# Mutating a minibinder against a JAB domain-containing protein

Target, a JAB domain-containing protein from Actinomycetota: MVVIPAEVRAQLVAHSEREAPNEACGLVLFREDRAQRYEPGRNAASSPYRFELEFDDPEIWFAEDDGYELAVFHSHVSAPARPSRTDVENIGLWEGKPYLVYSIHRDDLAAFRIEDGRIEELPVTR

Starting binder, 70 residues: QKLTFEELLEGDYAFKIKDEKIRKIFEKHQKRYLARFRRGELSEKQKAFIYAKLTELLNGNSRISFNENQ

Predicted structure:
């Protein structure tokens, strides 16, 4: 289970809407399963179908050293709020970390943990 | 020549980083990770992520990009 306060959810939604039809992406910083803040990134792929997460400030990538768990976030315009098969197969450095997807047209935010080719959905609360 | 994880953390490479802000970020995290490495506190997944982040800084990249496919 993960807790995503309404203010964080609103930031994810706003960022997703600004970037559409391209995928928005960023990091949600968690502490004790509660989202503390959203760091919006740039999608260096500039694509509606995939993302390449980039930040101007590299310090963001090291927030785990200050007790945060990093969760990658990306958006879909109309596809369901879930990782694709390709996302799972190429999970890479995000394996075992919380993974967030927002679907704009469905207004659906979902959270997952992806490990060993398996998707576990994590209930999302406020 | 690709550095090992231990070589990356132990080496005096910060002088190669021209941007002072980036150099300080590298030095801070290199030192912290070396301490954790010596205490046996890093999993192989953690090492891979740390290696990727520090090598981006060492290569002079002021912007760091990762995608889910790498």
């Amino acid at each position: 289970m993960v807790v995503i306060p309404a203010e964080v959810r609103a930031q994810l939604v706003a960022h997703s809407e600004r970037e559409a039809p391209n995928e928005a992406c960023g990091l949600v910083l968690f502490r004790e399963d509660r989202a503390q803040r959203y760091e919006p990134g740039r999608n260096a792929a500039s694509s509606p179908y995939r993302f390449e997460l980039e930040f101007d400030d590299p310090e963001i990538w090291f927030a785990e050293d200050d007790g945060y768990e990093l969760a990658v976030f990306h958006s879909h315009v109309s596809a369901p709020a879930r990782p694709s098969r390709t996302d799972v197969e190429n999970i890479g450095l995000w394996e075992g970390k919380p993974y967030l997807v927002y679907s704009i047209h469905r207004d659906d935010l979902a959270a997952f943990r992806i490990e060993d080719g398996r998707i576990e959905e994590l209930p999302v609360t406020r | 020549q690709k550095l090992t994880f231990e070589e990356l953390l132990e080496g005096d490479y910060a002088f190669k980083i021209k941007d002072e802000k980036i150099r300080k970020i590298f030095e801070k995290h290199q030192k912290r990770y070396l301490a954790r490495f010596r205490r046996g506190e890093l999993s192989e997944k953690q090492k891979a992520f740390i290696y990727a982040k520090l090598t981006e800084l060492l290569n002079g990249n002021s912007r760091i990009s990762f995608n889910e496919n790498q």

The site combined acidic and hydrophobic surfaces. Binder helices 2 and 3 gathered around target P58, W61 and F62, with salt bridges to target E59, D65 and E115. The binder's tail paired as a short strand with target L53 and continued toward target F51 and N90.

None of these binders was made or tested; all structures and binding effects were predicted.

## Round 1: R32V+R63K+N69H

After R32V+R63K+N69H, predicted affinity was about level with the starting design. In helix 2, V32 rested against target D65 without the arginine's hydrogen bond to its backbone, and binder R36 lost its salt bridge to the same aspartate. In the tail, K63 kept the bridge to target D56, while H69 added a backbone hydrogen bond with target N90. Gains and losses may have cancelled, and the set was not kept.

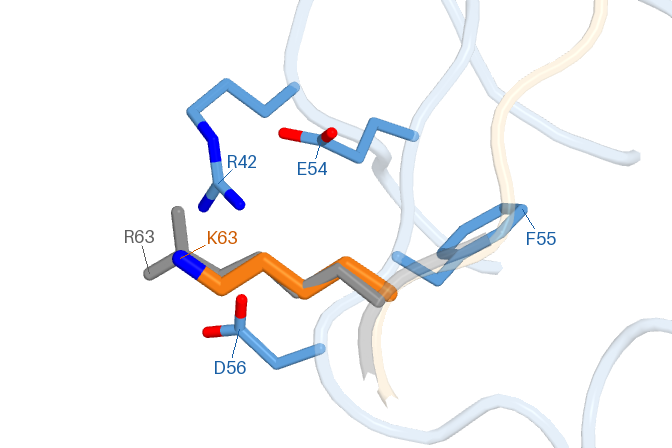
R63K beside target R42, E54 and D56, with the old side chain gray, the new one orange and target residues blue. The close-ups each come from a single predicted structure, whose polar contacts are dashed; some don't hold up in repeat predictions, and the text doesn't count them.

## Round 2: N67R

With N67R, the binder was predicted to hold the target about as tightly as the running best. This strand residue exchanged contact with target F51 for a salt bridge to target E52, but also approached the positive target R50. Repulsion may have offset the attraction, and N67 stayed.

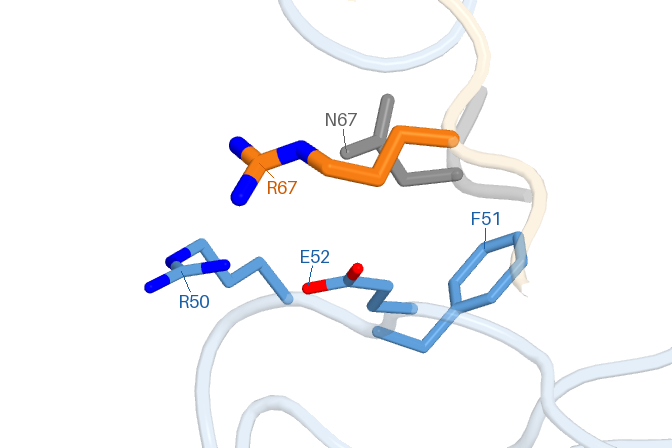
N67R with target R50, F51 and E52.

## Round 3: N69Q

Introducing N69Q left modelled binding steady. The longer amide lay against target N90 just as the asparagine had, offering no new chemistry near the end of the tail. The starting design remained the running best.

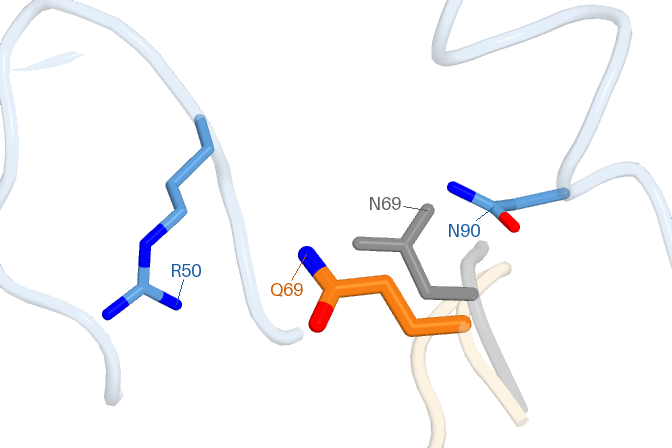
N69Q with target R50 and N90.

## Round 4: F49M

When the binder carried F49M, the complex was expected to form about as readily. In helix 3, F49 had touched target L70, L93, W94 and K97, whereas methionine reached only L93. Binder R63 gained a salt bridge to target E54, but the contacts did not clearly explain why the lost packing cost so little. The mutation was not kept.

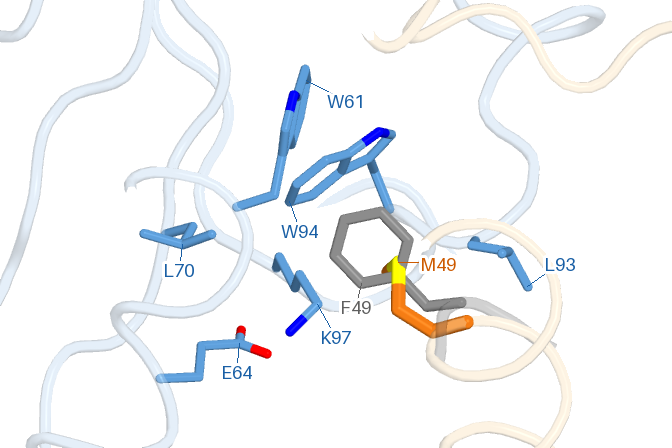
F49M with target L70, L93, W94 and K97.

## Round 5: N67G

N67G was computed to be favorable for binding and became the running best. The asparagine had leaned on target F51, while glycine only grazed target F51, E52, L53 and W94. No new contact explained the gain. Removing the side chain may have relieved crowding or let the strand settle more comfortably.

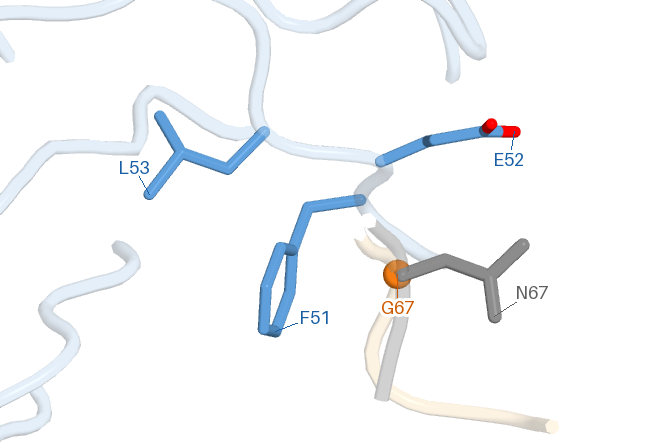
N67G with target F51, E52 and L53.

## Round 6: A52F+K53I+E68K

After A52F+K53I+E68K, the binder showed a predicted gain in affinity, and all three mutations were carried forward. In helix 3, F52 made firm contact with target L93, which alanine had scarcely reached. I53 stayed against target W61 and F62, giving up the lysine's hydrogen bond to the W61 backbone and its salt bridge to target E64. Binder I50 also came to rest on target F62.

In the tail, E68 had touched target F51 while sitting near the like-charged target D87; K68 did neither. Better hydrophobic packing and less repulsion were both plausible causes, but this round could not separate them.

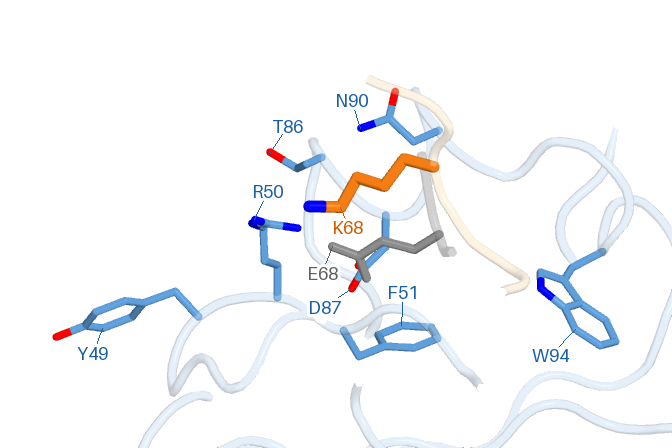
E68K with target F51, D87, N90 and W94.

## Round 7: K68A

The K68A binder was predicted to bind much like the running best and was not kept. Lysine had only brushed target E52, and alanine was similarly detached. This suggested that the positive charge at binder position 68 contributed little in itself.

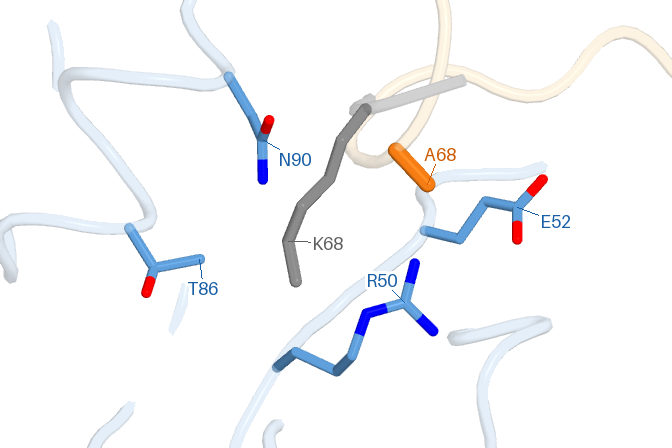
K68A with target R50, E52, T86 and N90.

## Round 8: K28R

Introducing K28R produced little change in computed binding. Either side chain formed a salt bridge from helix 2 to target E59, so the charge seemed equally well supplied by both. K28 stayed.

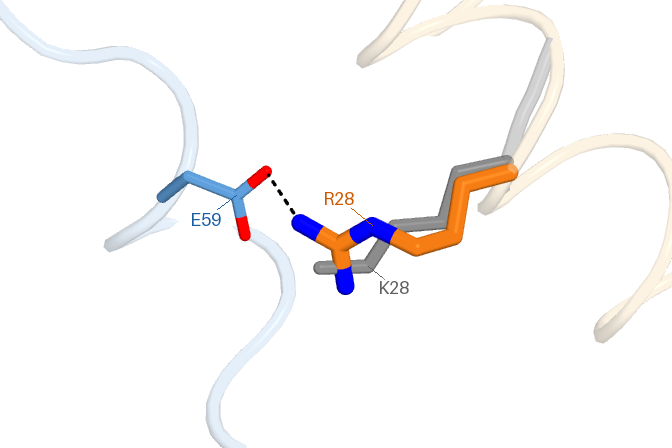
K28R with target E59.

## Round 9: F49T

With F49T, the complex was predicted to form far less readily. In the running best, binder F49 now touched target W61 as well as L70, L93, W94 and K97. The short, polar threonine hardly reached even L93, probably leaving this largely hydrophobic patch uncovered. The mutation was dropped.

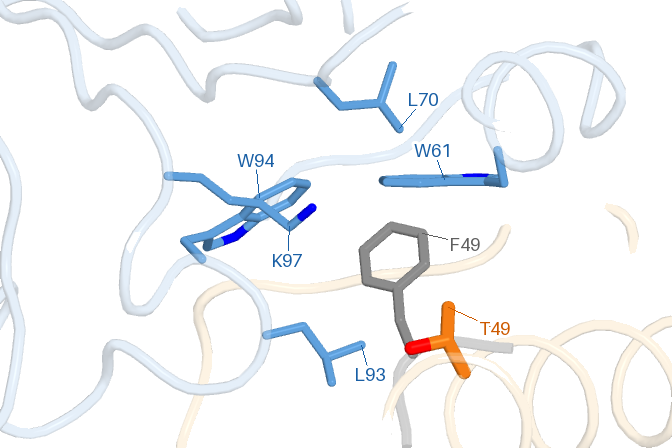
F49T with target W61, L70, L93, W94 and K97.

## Round 10: F49L

F49L was strongly unfavorable for predicted binding and was dropped. Leucine kept contact with target L93 but lost target W61, L70, W94 and K97. New polar contacts, from binder K45 to the target E95 backbone and from binder R63 to target E54, did not compensate. Hydrophobicity alone appeared insufficient without the reach and flat face of a ring.

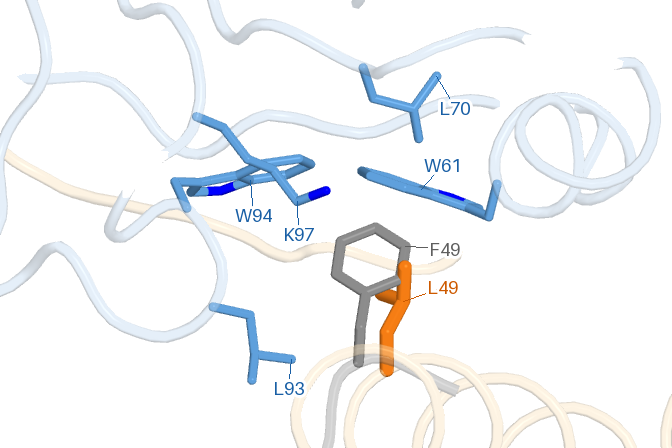
F49L with target W61, L70, L93, W94 and K97.

## Round 11: R32M

After R32M, modelled affinity was on a par with the running best. Methionine still lay against target D65 but could not form the arginine's salt bridge. That bridge seemed dispensable, as exposed ion pairs competing with water often are. R32 stayed.

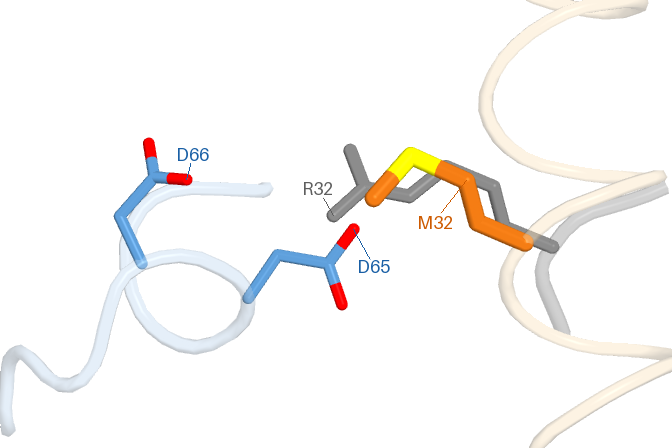
R32M with target D65 and D66.

## Round 12: I25V+F49Y+I64L

With I25V+F49Y+I64L, the binder was expected to bind about as tightly as the running best. V25 in helix 2 touched target P58 and F62, and L64 in the tail preserved contact with target W61. Y49 lost target L70, W94 and K97, but stayed against L93 and W61 and hydrogen-bonded to the W61 backbone. Another aromatic residue therefore seemed acceptable at binder position 49, at least in this combination. The set was not kept.

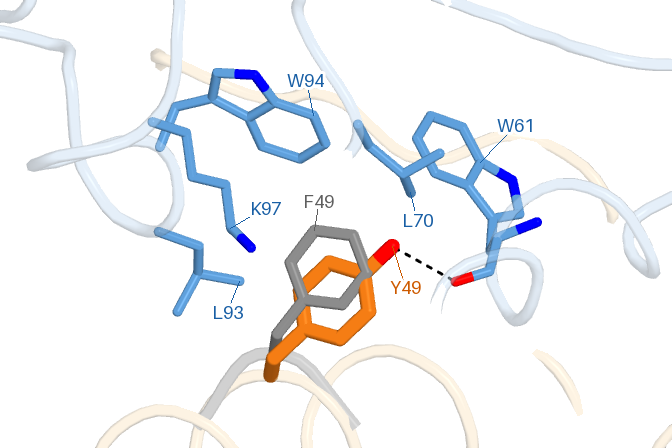
F49Y with target W61, L70, L93, W94 and K97.

## Round 13: K68F

Introducing K68F gave far tighter predicted binding and a new running best. Where lysine had made almost no contact, phenylalanine nestled among target F51, V72, D87, N90, I91, W94 and Y99, with a backbone hydrogen bond to N90. The ring probably filled a mostly hydrophobic pocket that lysine and alanine had left empty.

Elsewhere, binder K21 gained a salt bridge to target D57, binder I22 met target P58, and binder Y33 moved its hydrogen bond from target D65 to E64.

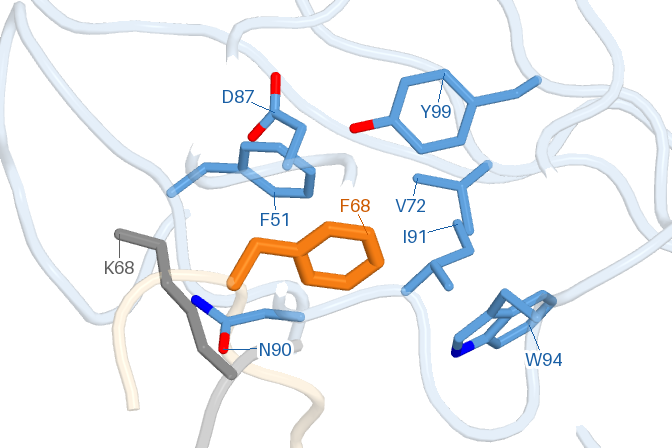
K68F with target F51, V72, D87, N90, I91, W94 and Y99.

## Round 14: F49Q+L57Y+N69E

When the binder carried F49Q+L57Y+N69E, the complex was computed to form much less readily, and the set was dropped. Q49 touched target L93 and hydrogen-bonded to target K97, but gave up the ring's packing against target W61, L70 and W94. Y57 in helix 3 kept the leucine's contacts with target P58 and F62. E69 lost a hydrogen bond to target R50, gaining contact with target T86 and a backbone hydrogen bond to target S84. Earlier rounds made the loss of binder F49 a likely cause, although it was not isolated here.

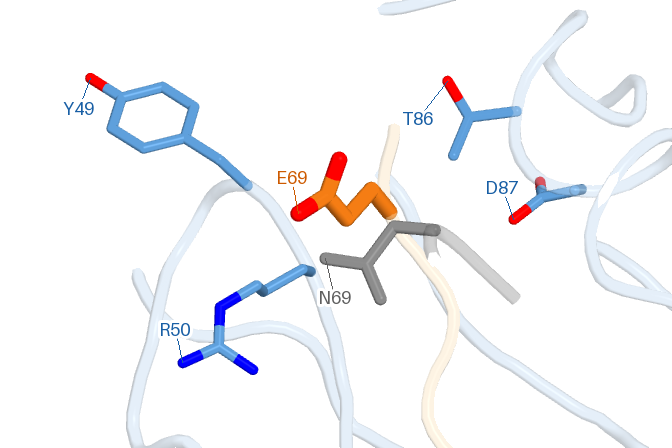
N69E with target Y49, R50, T86 and D87, the old binder superimposed on the new pose.

## Round 15: F52L

F52L was unfavorable for modelled binding and was dropped. Phenylalanine had covered target L93, whereas leucine found no lasting contact. Helix 2 contacts also shifted, including loss of the bridge from binder K21 to target D57. The result suggested that binder position 52 needed a large side chain to reach the target, and that A52F had contributed in round 6.

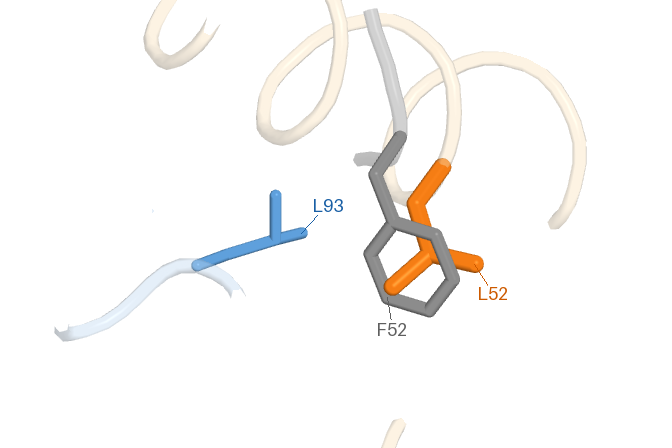
F52L with target L93.

## Round 16: F66I

After F66I, predicted affinity roughly matched the running best. Isoleucine preserved the strand's backbone hydrogen bond with target L53 and its packing against target W61 and W94, and added target L93. A branched hydrophobic residue, well suited to a strand, apparently served as well as a ring. F66 stayed.

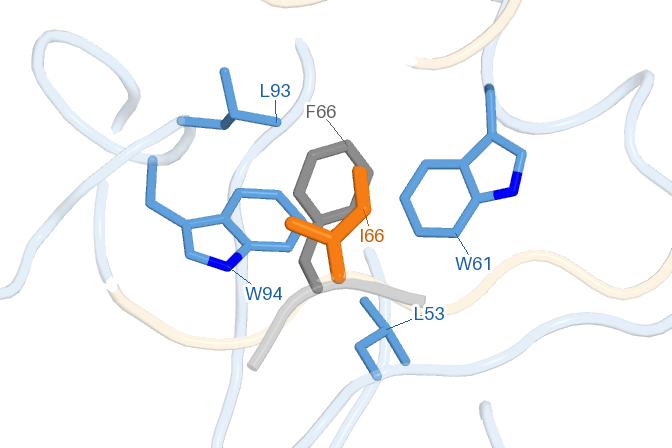
F66I with target L53, W61, L93 and W94.

## Round 17: R63K

With R63K alone, the binder was predicted to bind much as the running best did. Lysine, like arginine, lay against target E54 and bridged to target D56 while sitting near the positive target R42. The two appeared interchangeable in this loop, consistent with round 1, and R63 stayed.

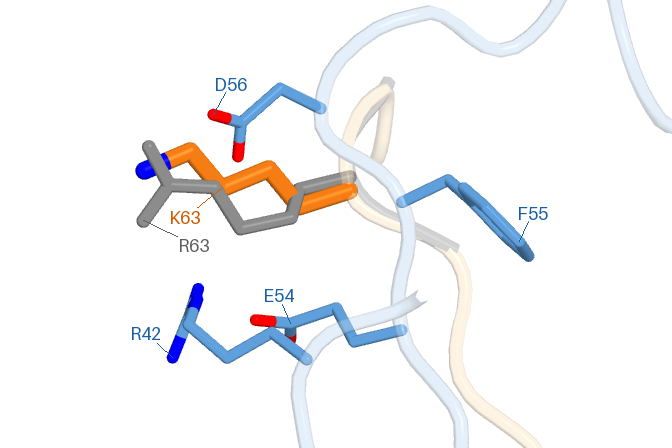
R63K with target R42, E54, F55 and D56.

## Round 18: F49M

Introducing F49M into this running best gave looser predicted binding, so F49 stayed. Methionine touched target L93 and W94 but lost target W61 and L70, and binder Y33 and R36 lost their contacts with target E64.

The same mutation had been neutral in round 4, when binder F49 did not yet touch target W61. That contact may have made the ring more valuable: among the later replacements, only tyrosine retained it, and only the design containing tyrosine held level.

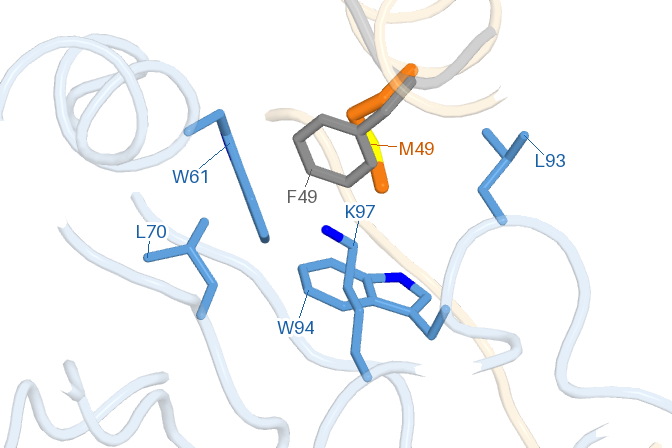
F49M with target W61, L70, L93, W94 and K97.

## The resulting design

The best design came from round 13. It carried A52F+K53I+N67G+E68F relative to the starting binder and was predicted to bind far better.

Final sequence: QKLTFEELLEGDYAFKIKDEKIRKIFEKHQKRYLARFRRGELSEKQKAFIYFILTELLNGNSRISFGFNQ

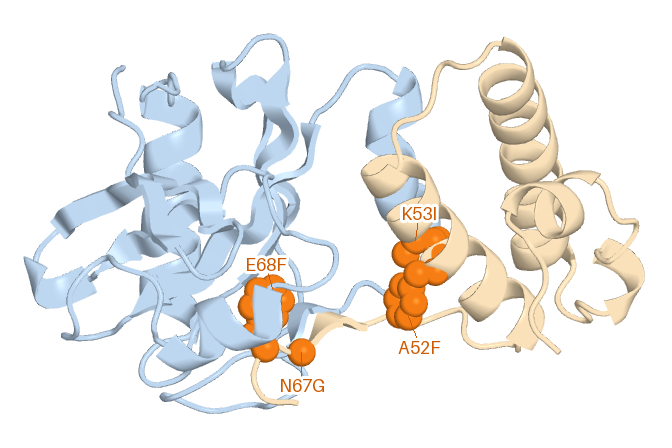
The whole final complex, with the target pale blue, the binder pale orange and side chains that differ from the start as orange spheres.

## What this target wants from a binder

The predictions favored aromatic side chains at binder positions 68, 49 and 52. F68 gave the largest gain, occupying the pocket lined by target F51, V72, I91, W94 and Y99. F49 covered target W61, L70 and W94, with tyrosine a possible alternative, and F52 reached target L93. Glycine was preferred to asparagine at binder position 67. Binder position 66 accepted phenylalanine or isoleucine while its backbone paired with target L53.

Around these anchors, binder I22, I25, I50, I53, L54 and L57 formed a hydrophobic face over target P58, W61 and F62. Basic binder residues complemented the acidic rim, but swapping lysine and arginine at 28 or 63, or removing the charge at 32, barely changed predicted binding.

The predictions argued against small, polar or aliphatic replacements for binder F49, against shortening F52 to leucine, and against a charged or very small residue at position 68.